Changes to a minibinder against a Treponema VapC family toxin

The target was a type II toxin-antitoxin system VapC family toxin from Treponema sp.

Target sequence: MQSIYLLDTNIVSEITKLKPEQKVLNRIYKARNISCISSVGFDEMLYGVKKLPSCKKKDDLFSFCVDFIQSNFEIVPFDLHASWIHSDIRQRLESKGKKAPLADSMIAATAIANNLVLVTRNTKDFDEIKEVSTLMVENWFE

Starting binder sequence: MERLINATELYAGKLAEFRAAMRRNGNIPAFEIAMFQVQLFRIATEVDLAAQQEIDRQTGRPPSHN

Predicted structure:
Amino acid sequence: MQSIYLLDTNIVSEITKLKPEQKVLNRIYKARNISCISSVGFDEMLYGVKKLPSCKKKDDLFSFCVDFIQSNFEIVPFDLHASWIHSDIRQRLESKGKKAPLADSMIAATAIANNLVLVTRNTKDFDEIKEVSTLMVENWFE
Amino acid sequence: MERLINATELYAGKLAEFRAAMRRNGNIPAFEIAMFQVQLFRIATEVDLAAQQEIDRQTGRPPSHN
Repeated sequence: MQSIYLLDTNIVSEITKLKPEQKVLNRIYKARNISCISSVGFDEMLYGVKKLPSCKKKDDLFSFCVDFIQSNFEIVPFDLHASWIHSDIRQRLESKGKKAPLADSMIAATAIANNLVLVTRNTKDFDEIKEVSTLMVENWFE
Repeated sequence: MERLINATELYAGKLAEFRAAMRRNGNIPAFEIAMFQVQLFRIATEVDLAAQQEIDRQTGRPPSHN
């Protein structure tokens, strides 16, 4: 089945929250078979977990990344097609005197290259990228 | 003590949801079981942290690493 959604880690990590927003969990469940995760987003999540001091919370979050995410979602790579799109996005932003965090623009390029809708809690982080690309963005907390 | 009470109430509530889902349907999808498992792990960690915090308070020990 072809995926429709590229889930940002701040959406899928809602499953790990002490008091999660239930409507977000319901959307993740309903869309589970048409959703995927960017390798760039996965990398950033792993880095964030690996930075934590040794504790049970770190172990639980590491297990979430390895066991839950990898077992249930396709991890979409940043590939050559995404590279072409990403370089265009970076050049267009720079020509407007703007700059996005590298990870965000790479995630956006991955979504565009694969005809996916990016799902994120932080839609404002992608506003400038949307101005210079065909990026489609949704926020499931709304 | 309030943190521990709240954490144990969250755990009881989540476990009740999981049991209800299993009993009502008789066959609950693996993805949903996995989601409940992740959520229960998170709450169990909070119970552990809250319990240790209360033990430390009663015994005068410095807070342990979270």

All structures and binding outcomes described here were computed, and none was measured experimentally.

(1) The first mutant combined N6E in binder helix 1 with F41R in helix 2. Asn6 had no stable partner, and Phe41 only grazed target Asp60. The pair was expected to help binding, and this mutant became the incumbent. Glu6 formed a salt bridge with target Lys19, while Arg41 lay against Asp60 and hydrogen-bonded to target Ser63. Both plausibly suited their polar surroundings, though their contributions were not separated.

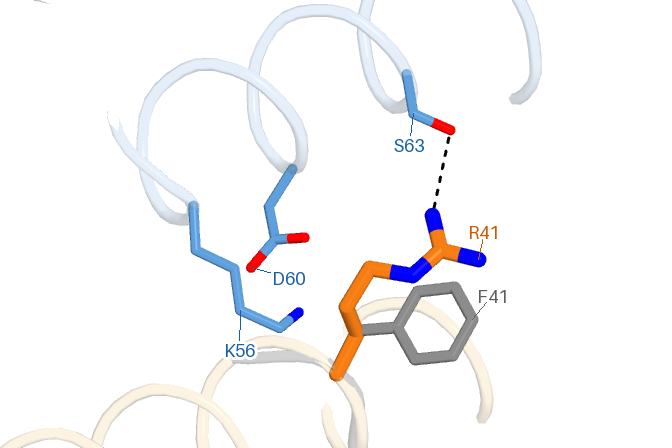
F41R near target Lys56, Asp60 and Ser63, with the old side chain gray, the new one orange and target residues blue. These views use one predicted model apiece and draw its polar contacts as dashes; the description keeps to bonds found in a majority of the models.

(2) R41K and Q58R both fell in binder helix 2, where Arg41 met target Asp60 and Ser63 and Gln58 had no lasting contact. Predicted binding was essentially unchanged, so the incumbent stayed. Lys41 kept Asp60 but lost the Ser63 hydrogen bond, suggesting that this bond was dispensable. Arg58 found no partner.

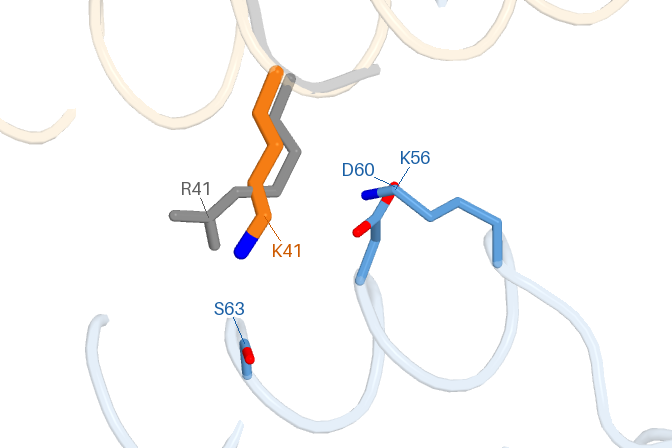
R41K beside target Lys56, Asp60 and Ser63.

(3) F31K was paired with T45Q, also in helix 2. Binder Phe31 nestled among target Ile28, Tyr29, Arg32, Phe68, Asn72 and Phe73, and Thr45 hydrogen-bonded to target Asp60. The changes were expected to hurt severely and were dropped. No reliable complex emerged. A charge in the largely hydrophobic Phe31 pocket was a likely cause, although Gln45 may have contributed.

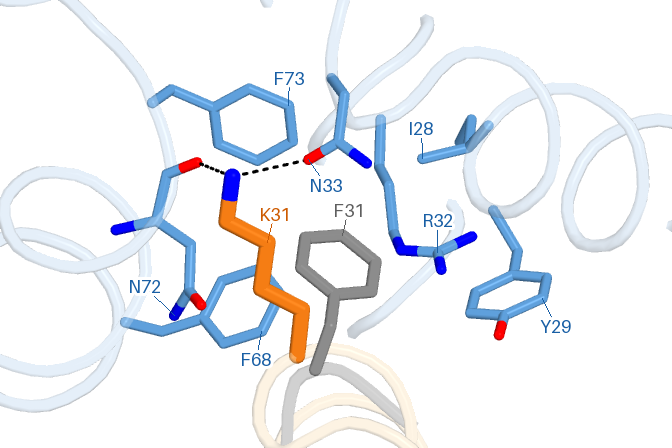
F31K among target Ile28, Tyr29, Arg32, Phe68, Asn72 and Phe73.

(4) F31D and M35W replaced binder Phe31 and, one turn along, Met35, which touched target Ile15, Leu25, Tyr29 and Phe68. This mutant was also expected to hurt greatly, leaving the incumbent in place. Its position on the target could not be established. Aspartate would be costly to bury, and tryptophan may have been too bulky for the space methionine filled.

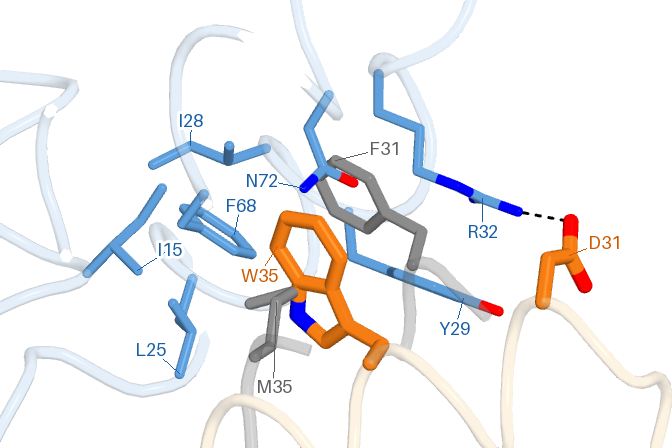
M35W and F31D with target Ile15, Leu25, Tyr29, Arg32 and Phe68.

(5) L10F, in helix 1, accompanied F31K. Binder Leu10 rested on target Lys19, and Phe31 occupied its pocket. Again the pair was expected to hurt badly and was discarded. The model gave no trustworthy binding arrangement. F31K, shared with mutant 3, was the likelier culprit, and the effect of Phe10 remained unknown.

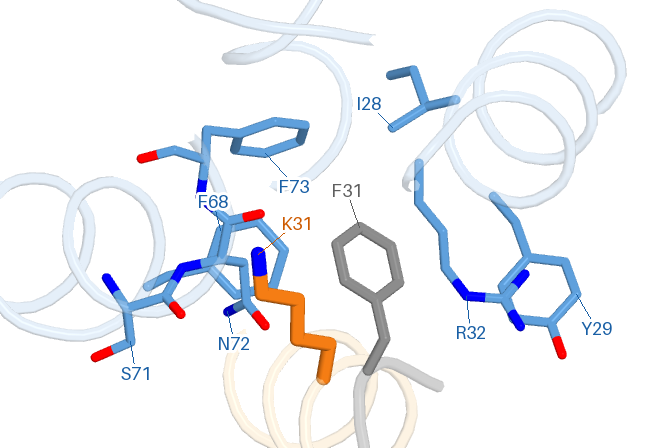
F31K, superimposed on the incumbent's pose, with target Ile28, Tyr29, Arg32, Phe68 and Phe73.

(6) E6Y and E46N altered two binder glutamates: Glu6, salt-bridged to target Lys19, and Glu46 in helix 2, against target Leu18. They were expected to hurt and were not kept. Tyr6 hydrogen-bonded to Lys19 and Asn46 still touched Leu18, while binder Arg42 left Leu18 for target Lys57 and Asp60, forming a salt bridge with the latter. Removing negative charge near a lysine-bearing loop may have been the cost.

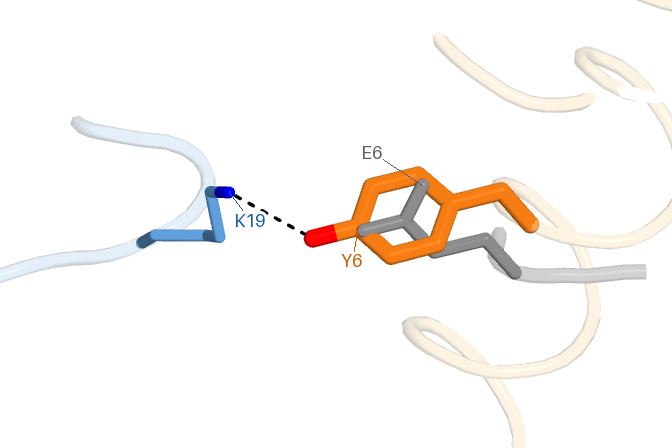
E6Y next to target Lys19.

(7) F31Y added a hydroxyl to the binder's pocket-filling ring, and R41M replaced the arginine that met target Asp60 and Ser63. The combination was expected to hurt, so the incumbent remained. Tyr31 no longer reached target Ile28 or Phe73, binder Met35 lost target Leu25 and Tyr29, and Met41 retained only Asp60. The hydroxyl perhaps kept the ring from seating fully, a loss apparently not offset by new bonds from binder Arg42 to target Thr16 and Asp60.

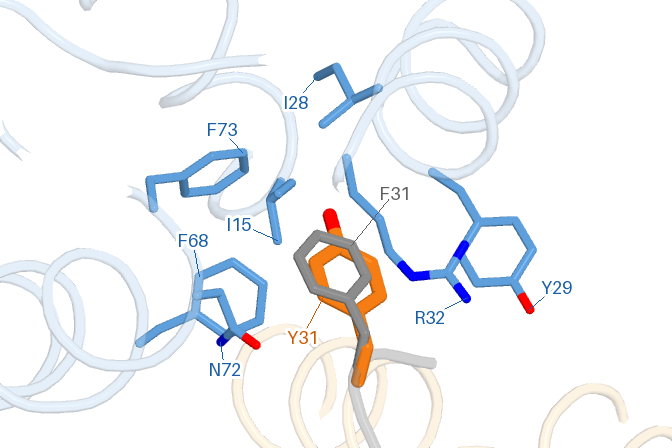
F31Y with target Ile28, Tyr29, Arg32, Phe68, Asn72 and Phe73.

(8) R41K returned, now with E46M. Binder Arg41 had contacted target Asp60 and Ser63, and Glu46 target Leu18. This mutant was expected to hurt substantially and was set aside. Both new residues kept those contacts, but the salt bridge from binder Glu6 to target Lys19 vanished, as did contacts from binder Met35 and Gln39 to target Tyr29 and Ile15. Mutant 2 had tolerated Lys41, so suspicion fell on Met46, although the contacts did not fully explain so large a loss.

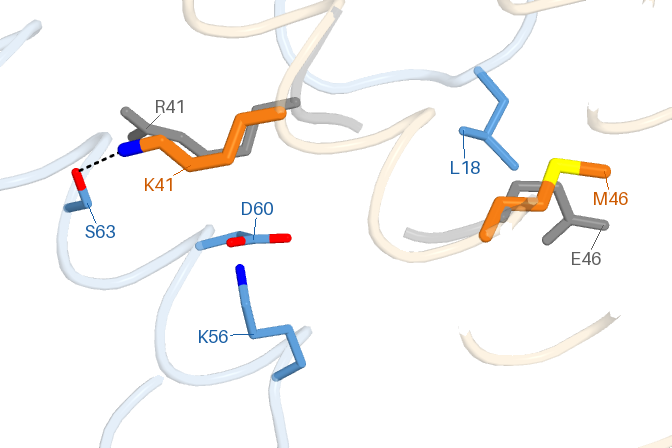
R41K and E46M with target Leu18, Lys56, Asp60 and Ser63.

(9) F31Q was combined with R42K in helix 2. Binder Phe31 filled its pocket, while Arg42 touched target Leu18 and lay near the like-charged target Lys57. The changes were expected to hurt heavily and were abandoned. No dependable docking resulted. Lysine preserved the charge at position 42, making loss of the aromatic ring the more probable cause.

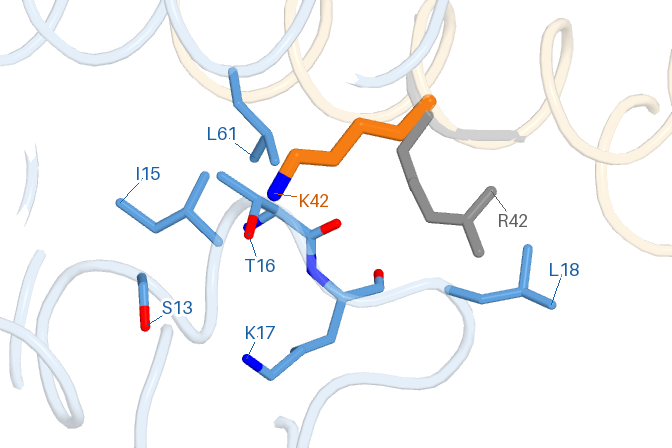
R42K, superimposed on the incumbent's pose, near target Ile15, Thr16, Leu18 and Leu61.

(10) L10M and R41Q changed binder Leu10, against target Lys19, and Arg41, against target Asp60 and Ser63. They were expected neither to help nor to hurt appreciably, and the incumbent was retained. Met10 reached target Leu18 as well as Lys19, Gln41 hydrogen-bonded to Asp60, and binder Gln39 lost target Ile15. Position 41 therefore seemed not to require a positive charge.

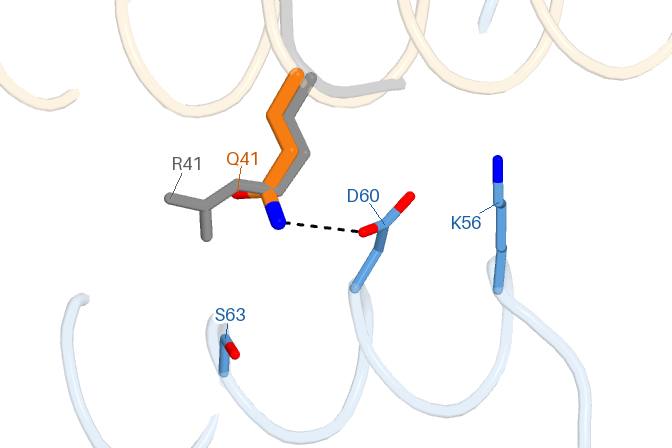
R41Q beside target Lys56, Asp60 and Ser63.

(11) V38I and R42F lay one turn apart in binder helix 2. Val38 touched target Ile15, Thr16, Phe64 and Phe68, and Arg42 sat on target Leu18, close to Lys57. Together they were expected to help, giving a new incumbent. Ile38 contacted Ile15, Phe64 and Phe68, while Phe42 spread across target Thr16, Asp60, Leu61 and Phe64. Added hydrophobic burial and relief of charge repulsion were both plausible reasons, but neither change was tested alone.

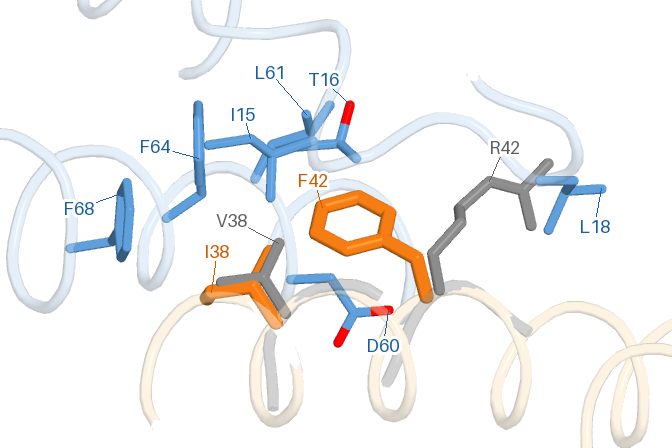
R42F and V38I with target Ile15, Thr16, Asp60, Leu61, Phe64 and Phe68.

(12) E6L and M35R replaced binder Glu6, paired with target Lys19, and Met35, set among target Ile15, Leu25, Tyr29 and Phe68. The mutant was expected to hurt and went no further. Leu6 touched Lys19 without a salt bridge, Arg35 kept only Phe68, and binder Phe31 lost target Ile28. Each change arguably mismatched its site, one nonpolar beside a charge and the other charged against a hydrophobic patch.

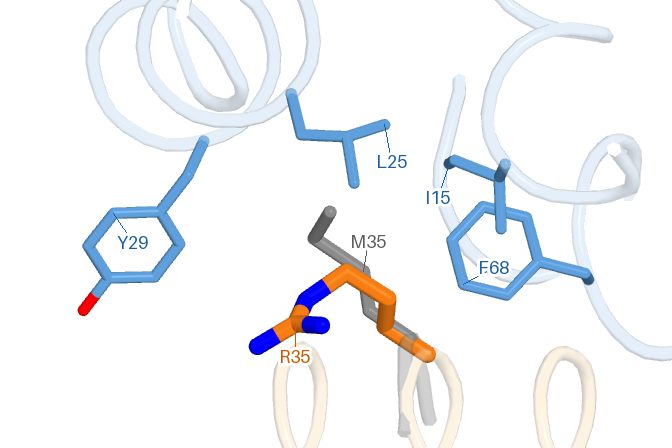
M35R with target Ile15, Leu25, Tyr29 and Phe68.

(13) P29D fell in the binder loop before helix 2, and F36Y within that helix. Pro29 merely brushed target Tyr29 and Arg32, and Phe36 had no regular target contact. The pair was expected to help and was carried forward as the incumbent. Asp29 lay against Tyr29, hydrogen-bonded to it and formed a salt bridge with Arg32. Since Tyr36 made no steady contact, Asp29 probably supplied the gain. Elsewhere, binder Arg41 and Asp48 lost salt bridges to target Asp60 and Lys56, and Phe42 lost target Phe64.

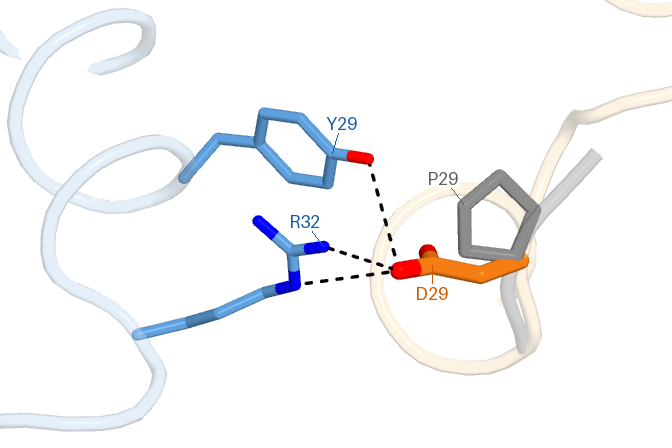
P29D with target Tyr29 and Arg32.

(14) E6Q neutralized the binder's partner for target Lys19, and A34P replaced a helix 2 alanine resting on target Phe68. These changes were expected to hurt considerably and were rejected. Gln6 disengaged, and although Pro34 still touched Phe68, binder Asp29 lost its hydrogen bond to target Tyr29 and Met35 lost contact with that ring. Besides the missing salt bridge, proline may have distorted the helix between Phe31 and Met35.

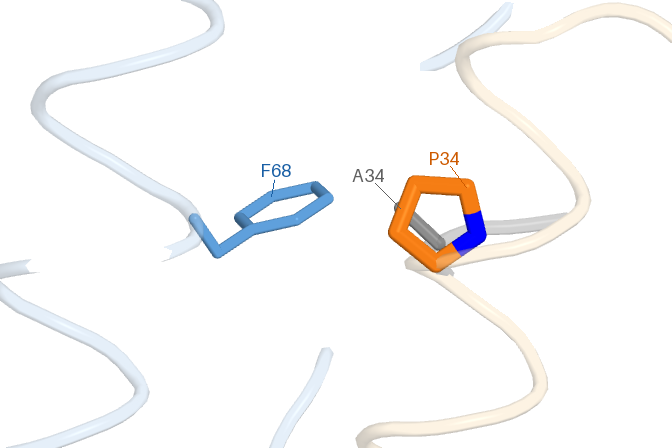
A34P against target Phe68.

(15) I38L and F42H changed binder Ile38, then touching target Ile15, Thr16, Phe64 and Phe68, and Phe42, touching target Thr16, Asp60 and Leu61. They were expected to hurt, and the incumbent held. Leu38 lost Thr16 and His42 lost Leu61, consistent with a poorer hydrophobic fit. Binder Arg3 also approached the like-charged target Lys57, and Asp29 lost its hydrogen bond to target Tyr29.

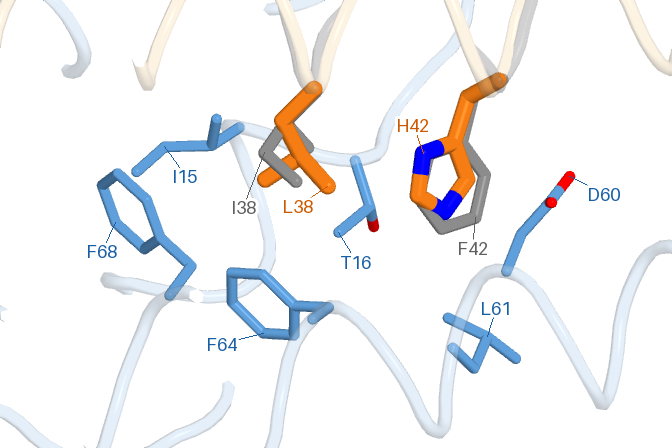
I38L and F42H with target Ile15, Thr16, Asp60, Leu61, Phe64 and Phe68.

(16) A30P and A34Q lay early in binder helix 2, where Ala30 had no persistent contact and Ala34 touched target Phe68. Little difference in binding was expected, and neither change was adopted. Gln34 kept Phe68 and added a hydrogen bond to target Asn72, perhaps offsetting the lost bond between binder Asp29 and target Tyr29. Pro30 made no contact, and was probably tolerated because proline suits the beginning of a helix.

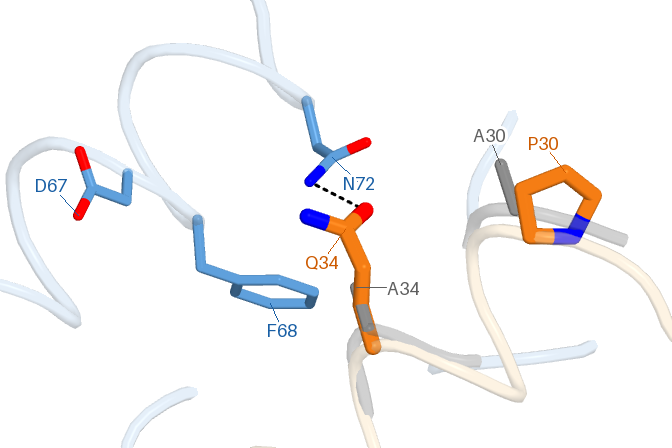
A34Q and A30P near target Asp67, Phe68 and Asn72.

The best design was mutant 13, carrying N6E, P29D, F36Y, V38I, F41R and R42F. It was predicted to bind far better than the starting design, through a confidently modelled interface.

Final binder sequence: MERLIEATELYAGKLAEFRAAMRRNGNIDAFEIAMYQIQLRFIATEVDLAAQQEIDRQTGRPPSHN

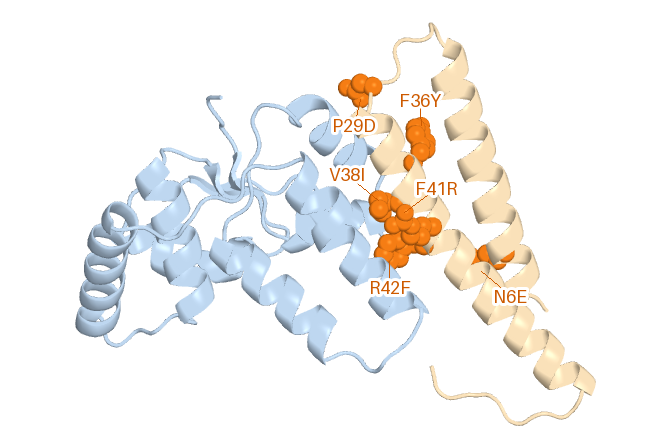
The final complex, with the target pale blue, the binder pale orange and side chains differing from the start as orange spheres.

The predictions favored a hydrophobic stripe along binder helix 2: phenylalanine at 31 in the pocket lined by target Ile28, Tyr29, Phe68 and Phe73, methionine at 35 beside Ile15 and Leu25, isoleucine at 38 against Phe64 and Phe68, and phenylalanine at 42 against Thr16 and Leu61. At the edges they favored acidic binder residues at 6 and 29, facing target Lys19 and Arg32, and retention of Glu46 beside target Leu18. Binder position 41, beside target Asp60, accepted arginine, lysine or glutamine. Although changes were always tested in pairs, the predictions argued against polar or charged replacements in the stripe, above all at 31, against tryptophan at 35 or proline at 34, and against removing the charges at 6 and 46.